# Interface replacements in a minibinder for a Streptomyces YbaB/EbfC protein

The starting design was a 63-residue minibinder whose three helices lay against two helical stretches of its target, a YbaB/EbfC family nucleoid-associated protein from Streptomyces. All structures and changes in binding were computed, and none was checked by experiment.

Starting design: SPSISFSELKEILKNAPPEERERIVEEYTDRLYEELVEAYGQPEVISEVIKVVRKALLIFINL

Target (possibly one domain of the protein): MPERESVDFTSLAVQAQQMQDRLSEVQADMAAVEAVGHGGGGLVTATVSGEGRLVALRMDPSVIDPADPETLTDMIIAAVDGAHLAVAKERLKHMTDVTDSIGGIVDRLHRSTSDAGPGVTPVFPSRRERPSAARPTRRQR

The two are predicted to dock like this:
Amino acid sequence: MPERESVDFTSLAVQAQQMQDRLSEVQADMAAVEAVGHGGGGLVTATVSGEGRLVALRMDPSVIDPADPETLTDMIIAAVDGAHLAVAKERLKHMTDVTDSIGGIVDRLHRSTSDAGPGVTPVFPSRRERPSAARPTRRQR
Amino acid sequence: SPSISFSELKEILKNAPPEERERIVEEYTDRLYEELVEAYGQPEVISEVIKVVRKALLIFINL
């Protein structure tokens, strides 16, 4: 019997579960993100959640001027926009971390197929290859 | 045929027009599926790996 590079289906299934668990953790972390944005040089601050809700708005009393409400509204908009940008950066950072983790596992699996090397791979392709009719067809939307 | 590394894929996705990113993910994951099934011979387990990879990449490109 030809010997393949050690195919350990238990290990492969474990790696799939590790990937799913990590992705679930990161999705939870992204939902829990809160970030602060600033306006007026920091005289106005806004806090936004990972779900996009404005959860806090604070301002120094010095920016409250009934004769000039438009400057205050501009500072508020800047703070809220900055908070949304900060949330987006944090959410992207979390997903980048998990995709790097997943990529490391995928690349190791891929390298293991390459390192299986001569005398393993060419044996089976055309002789016994069945159409992969049982394979999930991926429909493009 | 040769496939790109996962880190190369992420760089390609960052630079690709947004409307092409889903197609690139699907092409990469379809090729990865074929290569891993060829190597490991376990289409059900490998399908589960690919589903997780595809889900993560689709979330990543839509942030």
């Amino acid at each position: 019997m030809p010997e393949r590079e050690s195919v350990d289906f238990t290990s492969l299934a474990v790696q799939a579960q590790q990937m799913q668990d990590r992705l679930s953790e990161v999705q939870a972390d992204m939902a829990a993100v809160e970030a602060v944005g600033h306006g007026g040089g920091g005289l106005v601050t806004a806090t936004v959640s990972g779900e996009g809700r404005l959860v806090a708005l604070r301002m120094d009393p010095s920016v409250i001027d009934p004769a000039d409400p438009e400057t205050l509204t501009d500072m508020i908009i800047a703070a809220v926009d900055g908070a949304h940008l900060a949330v987006a950066k944090e959410r992207l950072k979390h997903m980048t971390d998990v995709t790097d983790s997943i990529g490391g596992i995928v690349d190791r699996l891929h390298r293991s197929t390459s390192d299986a090397g001569p005398g393993v791979t060419p044996v089976f392709p055309s002789r016994r290859e069945r159409p992969s009719a049982a394979r999930p067809t991926r429909r493009q939307r | 045929s040769p496939s790109i590394s996962f880190s190369e894929l992420k760089e390609i996705l960052k630079n690709a027009p947004p409307e092409e990113r889903e197609r690139i993910v699907e092409e990469y994951t379809d090729r990865l599926y074929e290569e891993l099934v060829e190597a490991y011979g376990q289409p059900e387990v490998i399908s589960e790996v690919i589903k997780v990879v595809r889900k993560a990449l689709l979330i990543f490109i839509n942030l």

Binder helix 1 sat on the target between Thr99 and Asp107, and helix 2 continued from target Val106 to Thr113. Helix 3 ran along target Leu12 to Gln27 and ended beside target Leu92 and Met95. Every replacement was made in the binder, and each mutant was compared with its parent, the best design at that point.

## Helix 1 and the face of helix 3

The first mutant, p.Phe6Lys, replaced a helix 1 residue that rested on target Thr99, Ile102 and Gly103 and made a backbone hydrogen bond to Asp107. Predicted affinity was lower, and the parent was kept. The binder moved and the lysine found no lasting partner, probably because a flexible, charged chain suited this largely nonpolar patch poorly.

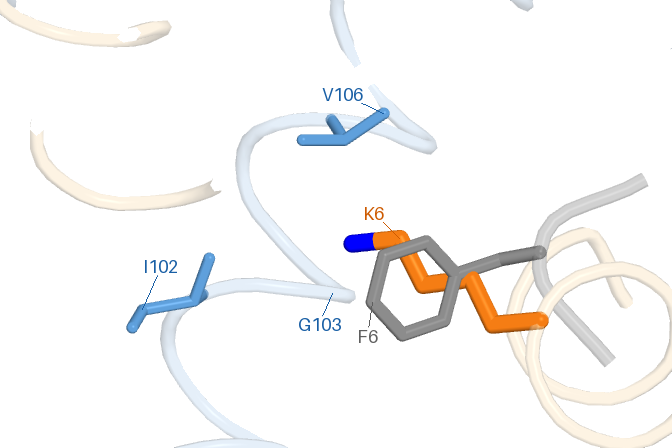
Position 6 in p.Phe6Lys, with the parent overlaid on the new pose, the old side chain gray, the new one orange, and target Ile102, Gly103 and Val106 blue. Here and below, any dashes link polar atoms that lie close in one sampled model; the text follows the consensus of the predictions, so the two can differ.

In helix 3, p.Lys55Tyr changed a lysine that leaned on target Leu23. The mutant scored level with the parent and was not adopted. In an adjusted pose, tyrosine kept that contact and hydrogen-bonded to target Gln27, with no evident net benefit.

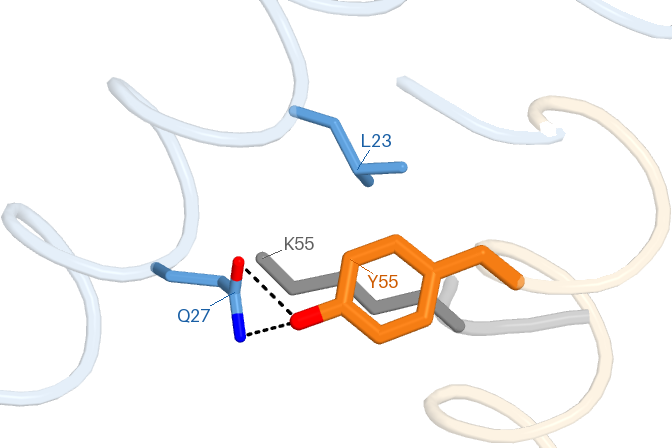
The p.Lys55Tyr replacement beside target Leu23 and Gln27.

With p.Val52Asp, an acid replaced a helix 3 valine lying against target Met19 and Gln20. The predicted effect was neutral, so valine stayed. Aspartate met target Ala16 and Gln20, and as the binder resettled, its Ala39 and Tyr40 left target Thr113 while its Ser3 and Tyr28 gained contacts. These changes may have cancelled out.

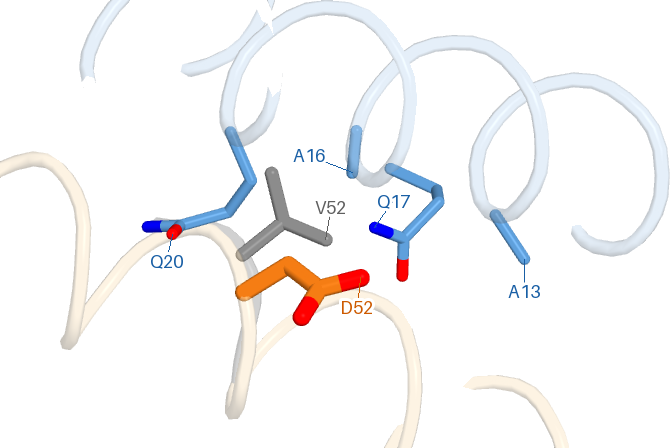
The p.Val52Asp site with target Ala13, Ala16, Gln17 and Gln20, the parent overlaid on the new pose.

One turn earlier, p.Val49Ser replaced a valine that touched target Leu12. This mutant scored below the parent and was dropped. The binder shifted, and serine only grazed target Ala16 and Met19, suggesting that it was too small or too polar for this hydrophobic surface.

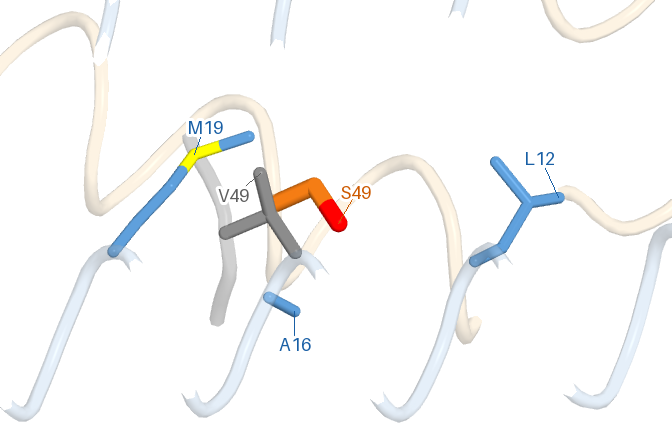
The p.Val49Ser replacement near target Leu12, Ala16 and Met19.

Back in helix 1, p.Phe6His exchanged the ring over target Thr99, Ile102 and Gly103 for a smaller, polar one. Predicted affinity was about unchanged, and the parent stood. In the altered pose, histidine retained the target Gly103 contact and the backbone bond to Asp107. A new hydrogen bond to the target Thr99 backbone perhaps offset the lost packing.

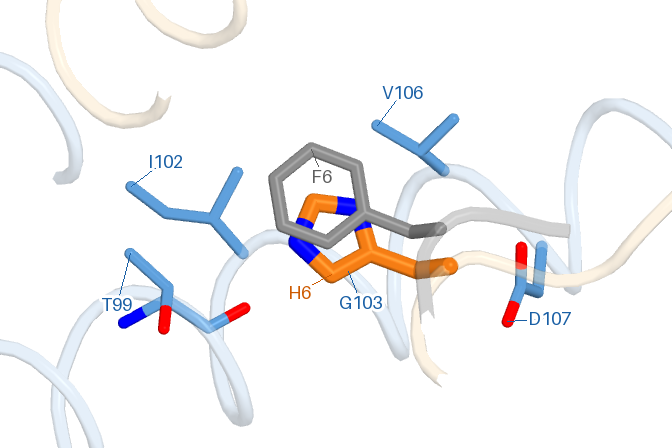
The p.Phe6His site with target Thr99, Ile102, Gly103, Val106 and Asp107.

Near the end of helix 3, p.Phe60Leu replaced a ring resting on target Leu92. Predicted affinity was higher, and this mutant became the parent. Leucine lay against target Met95 instead. A smaller side chain that was still hydrophobic may have let the helix settle more comfortably.

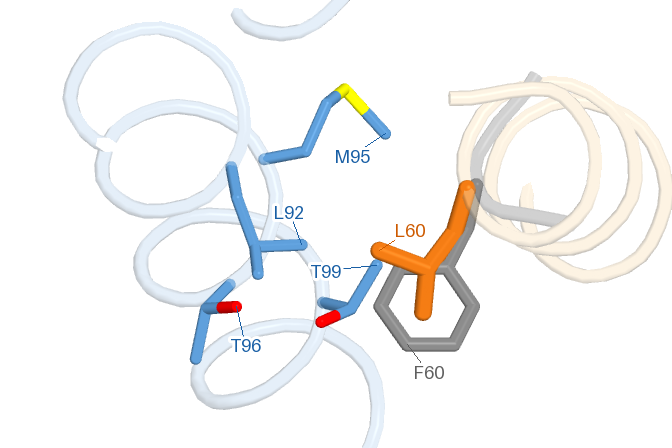
The p.Phe60Leu replacement among target Leu92, Met95, Thr96 and Thr99.

In that parent, p.Phe6Val removed a ring that now touched target Thr99 and Gly103. The predicted effect was positive, and Val6 was carried forward with Leu60. Valine sat on target Gly103 and Val106, while binder Lys10 gained hydrogen bonds to target Thr99 and the Thr96 backbone. The compact side chain plausibly helped by reseating helix 1.

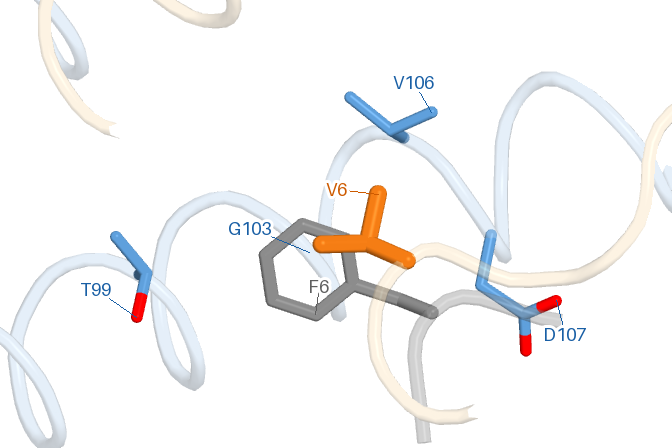
The p.Phe6Val site with target Thr99, Gly103, Val106 and Asp107.

## Helices 1 and 2 and the start of helix 3

One mutant combined p.Val6Phe, p.Ser7Lys and p.Ile46Leu. The valine had touched target Gly103 and Val106, the neighbouring serine had no stable partner, and the helix 3 isoleucine had met target Leu12. The combination scored below the parent and was discarded. Phenylalanine added target Thr99 and a backbone bond to Asp107, lysine only brushed that aspartate, and leucine turned to target Phe9. Binder Lys10 and Leu32 lost contacts in the rearrangement, but no single replacement could be blamed.

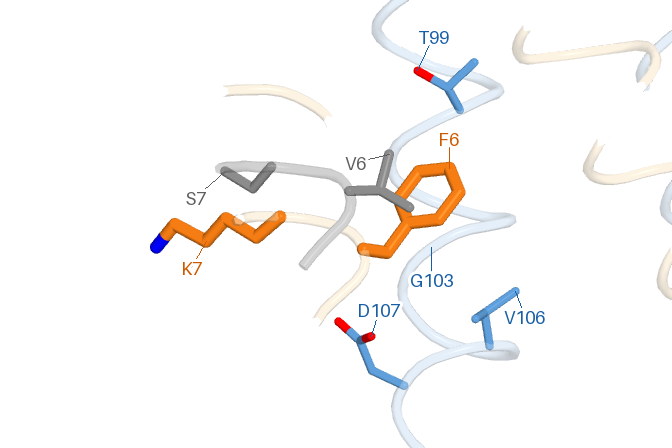
The p.Val6Phe and p.Ser7Lys replacements with target Thr99, Gly103, Val106 and Asp107.

The helix 1 lysine changed by p.Lys10Gln had formed a salt bridge with target Asp100 and hydrogen bonds to Thr99 and the Thr96 backbone. Predicted affinity was much lower, so lysine was retained. Glutamine held only target Thr99, and the displaced binder lost contacts on its other helices too. The missing positive charge was the likeliest cause.

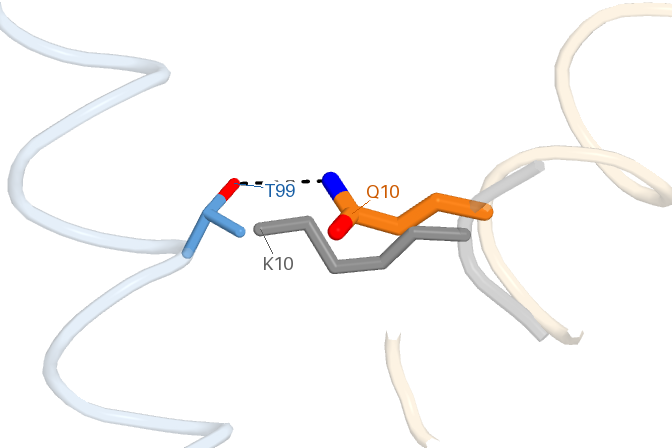
The p.Lys10Gln site beside target Thr99, with the parent overlaid on the new pose.

In helix 2, p.Val37Leu enlarged a residue in glancing contact with target Val123. It made no clear difference to predicted affinity and was not kept. The binder moved and leucine had no persistent target partner, suggesting little direct role for this position.

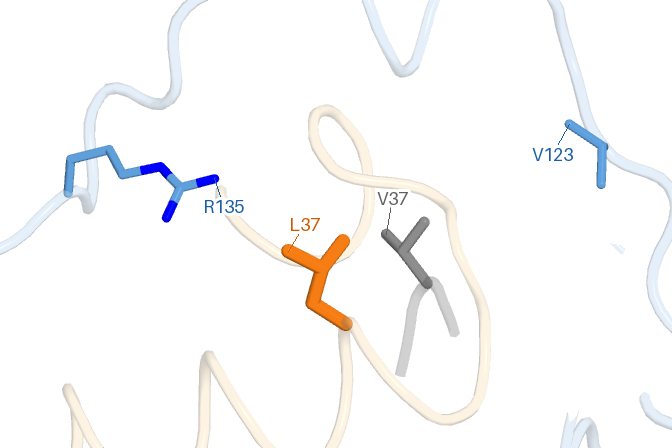
The p.Val37Leu replacement with target Val123 and Arg135.

The p.Val49Gly mutant removed a helix 3 side chain that, in this parent, lay on target Ala16 and Met19. It scored far below the parent and was set aside. No reliable placement of the binder emerged. Lost hydrophobic packing was a plausible reason, perhaps compounded by glycine's tendency to loosen helices.

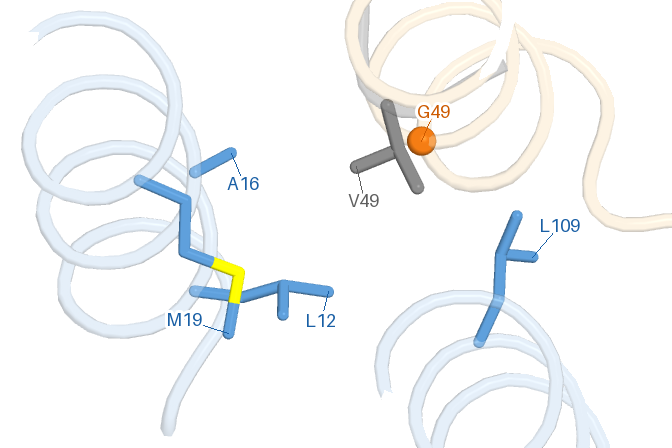
The p.Val49Gly site with target Leu12, Ala16, Met19 and Leu109.

Next, p.Lys10Asn, p.Asp30Trp and p.Glu35Thr came together. The lysine had engaged target Thr96, Thr99 and Asp100; in helix 2, the aspartate had no regular partner and the glutamate hydrogen-bonded to target His110. The predicted effect was strongly negative, and none was kept. The complex could not be modelled with confidence. Losing the salt bridge would fit the glutamine result, although the other replacements may have contributed.

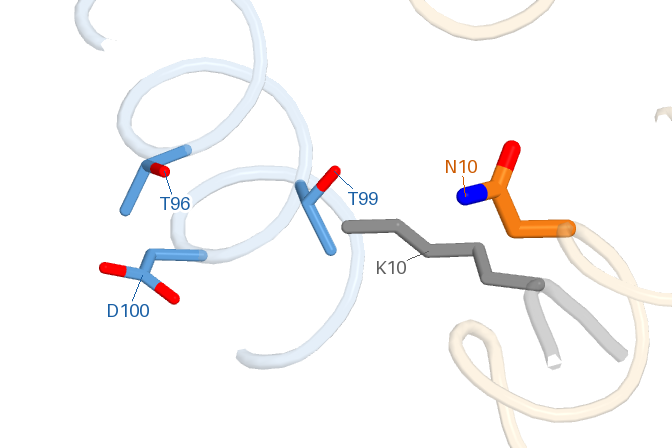
The p.Lys10Asn replacement with target Thr96, Thr99 and Asp100.

## Along helix 3 and its neighbouring helices

With p.Ile59Trp, a large ring replaced a helix 3 isoleucine seated against target Gln27 and Met95. Predicted affinity was far lower, and isoleucine stayed. Tryptophan reached target Leu23, Val26, Gln27, Met30 and Val98, but binder Lys10 lost its hydrogen bonds and salt bridge. The extra bulk apparently bought local contacts by pushing the binder out of position elsewhere.

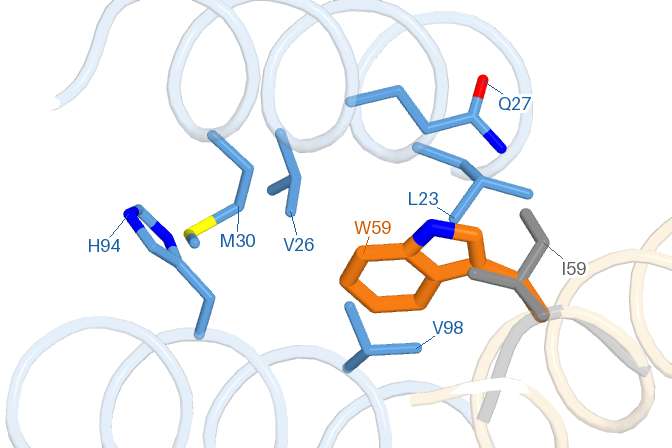
The p.Ile59Trp site among target Leu23, Val26, Gln27, Met30, His94 and Val98, with the parent overlaid on the new pose.

The p.Val49Ala replacement trimmed the valine on target Ala16 and Met19 to a methyl group. Its predicted effect was large and negative, leaving the parent in place. The binder's position was again uncertain. Since alanine favors helices, missing nonpolar bulk seemed the best shared explanation for the serine, glycine and alanine results.

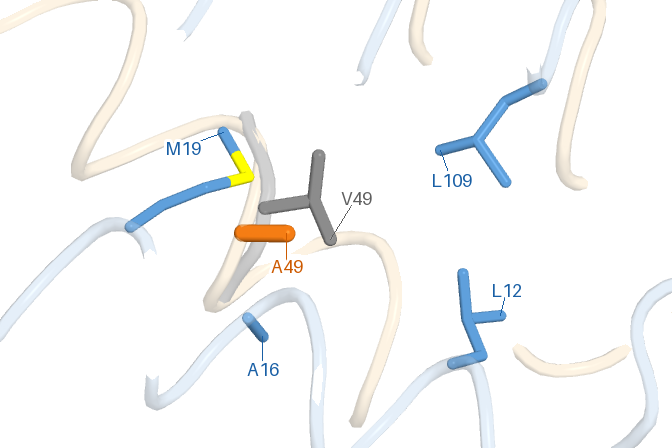
The p.Val49Ala mutant overlaid on the parent's pose, with target Leu12, Ala16, Met19 and Leu109.

On helix 2, p.Glu27Asp shortened an acid that had no sustained contact with the target. The mutant scored on a par with the parent and was not taken further. Contacts rearranged elsewhere, but aspartate also stayed clear of the target, which probably explained the tolerance.

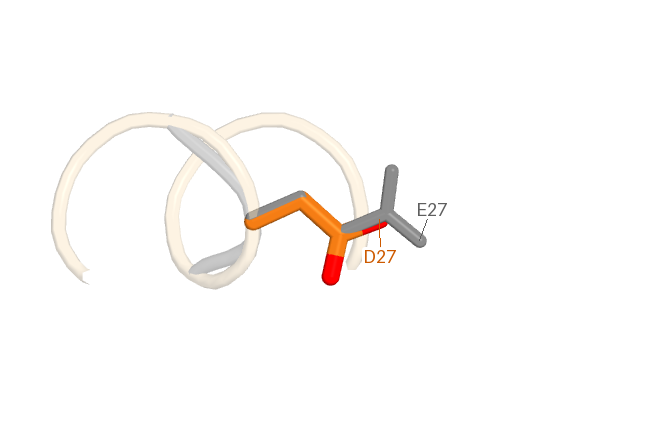
The p.Glu27Asp site, with the parent overlaid on the new pose and no target residue near enough to draw.

Another mutant joined p.Lys10Glu, p.Gln42Asn and p.Leu63Ala. The lysine had paired with target Asp100, the loop glutamine had touched target Phe9, and the terminal leucine had covered target Arg91, Leu92 and Met95. Predicted affinity was much lower, and the set was dropped. No dependable pose was found. Glutamate may have repelled target Asp100, but its effect could not be separated from those of the two shortened side chains.

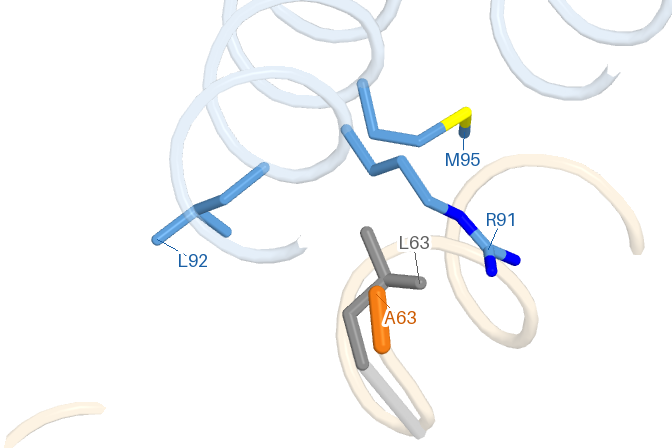
The p.Leu63Ala site with target Arg91, Leu92 and Met95, the mutant overlaid on the parent's pose.

In p.Leu60Gly, helix 3 gave up the leucine lying on target Met95 and Thr99. The mutant scored far below the parent, which was retained. Glycine scarcely reached target Met95, and the binder shifted. Together with the phenylalanine result, this suggested a preference for a medium-sized hydrophobic residue, though glycine may also have weakened the helix.

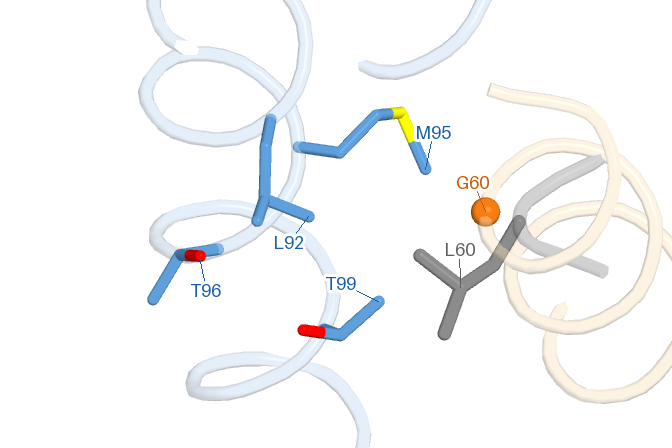
The p.Leu60Gly replacement with target Leu92, Met95, Thr96 and Thr99.

The p.Val37Glu mutant placed a charge where the helix 2 valine had skimmed target Val123. The predicted effect was strongly negative, so valine remained. Glutamate found no stable target partner, and binder Lys10 lost its salt bridge in the changed pose. Local contacts did not explain the drop; as leucine was tolerated, the charge may have disturbed the binder's own packing.

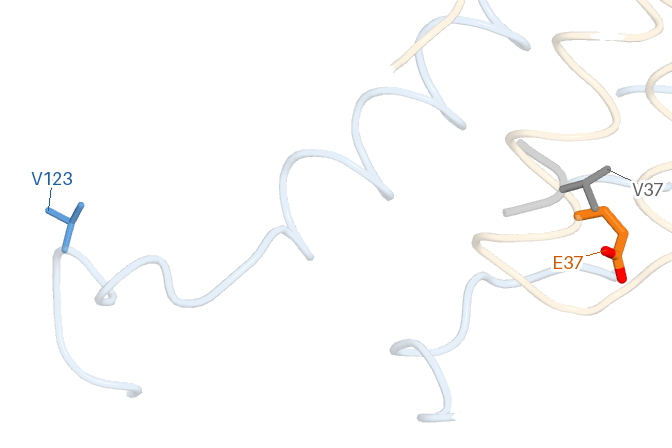
The p.Val37Glu site beside target Val123.

A further combination brought together p.Val6Phe, p.Ile46Leu and p.Val53Phe. Binder Val6 had rested on target Gly103 and Val106, Ile46 had met target Leu12, and Val53 in helix 3 had only just reached target Met19, Ile102 and Val106. Predicted affinity was higher, and all three were kept. In the new pose, Phe53 covered target Ile102, Gly103 and Val106, and Leu46 met target Phe9. Phe6 spanned target Thr99, Asp100, Gly103 and Asp107, while binder Lys10 lost its hydrogen bonds but kept its salt bridge. Better filling by Phe53 was a plausible reason, but the earlier mutant with Phe6 and Leu46 had also carried Lys7, so the ring's contribution was never isolated.

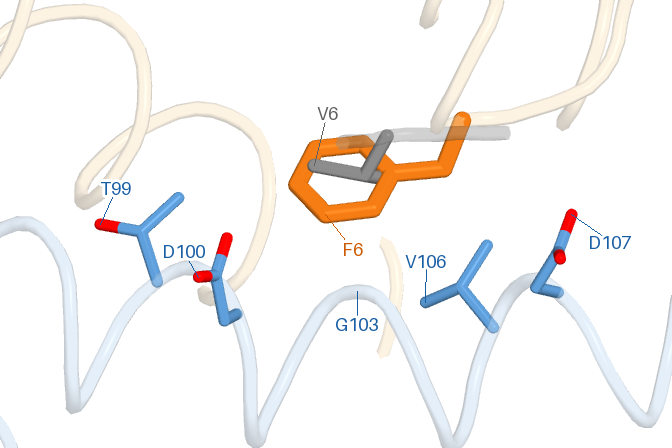
The p.Val6Phe replacement with target Thr99, Asp100, Gly103, Val106 and Asp107.

## The whole interface

That last mutant was the best design, with predicted affinity far higher than at the start and a confidently modelled interface. Position 6 had returned to phenylalanine, leaving p.Ile46Leu, p.Val53Phe and p.Phe60Leu as the net replacements.

Final design: SPSISFSELKEILKNAPPEERERIVEEYTDRLYEELVEAYGQPEVLSEVIKVFRKALLILINL

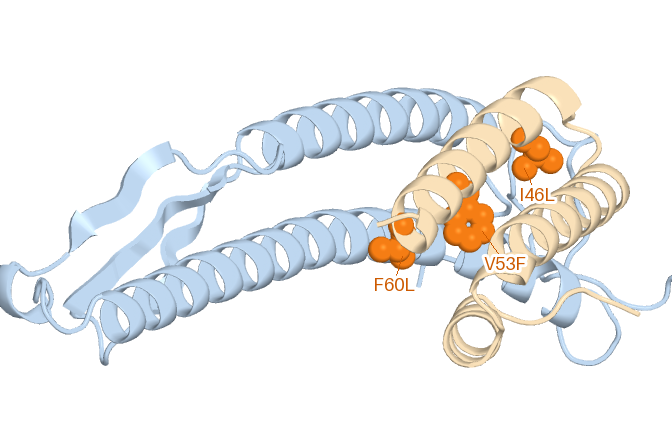
The final complex, with the target pale blue, the binder pale orange and side chains that differ from the start as orange spheres.

The predictions favored a continuous hydrophobic face on binder helix 3, sized to fit: valine at 49 for the surface around target Leu12, isoleucine at 59 and leucine at 60 against target Met95. Binder Phe53 over target Ile102 to Val106 was favored in company with Leu46 and Phe6. On helix 1, they favored a positive charge at 10 facing target Asp100 and an uncharged residue at 6 over target Gly103, with valine or phenylalanine doing well in different backgrounds.

The replacements tried at binder positions 27, 52 and 55 made little predicted difference. The changes to avoid, by these predictions, were shrinking position 49, removing the side chain at 60, losing the charge at 10, and placing tryptophan at 59, lysine at 6 or glutamate at 37.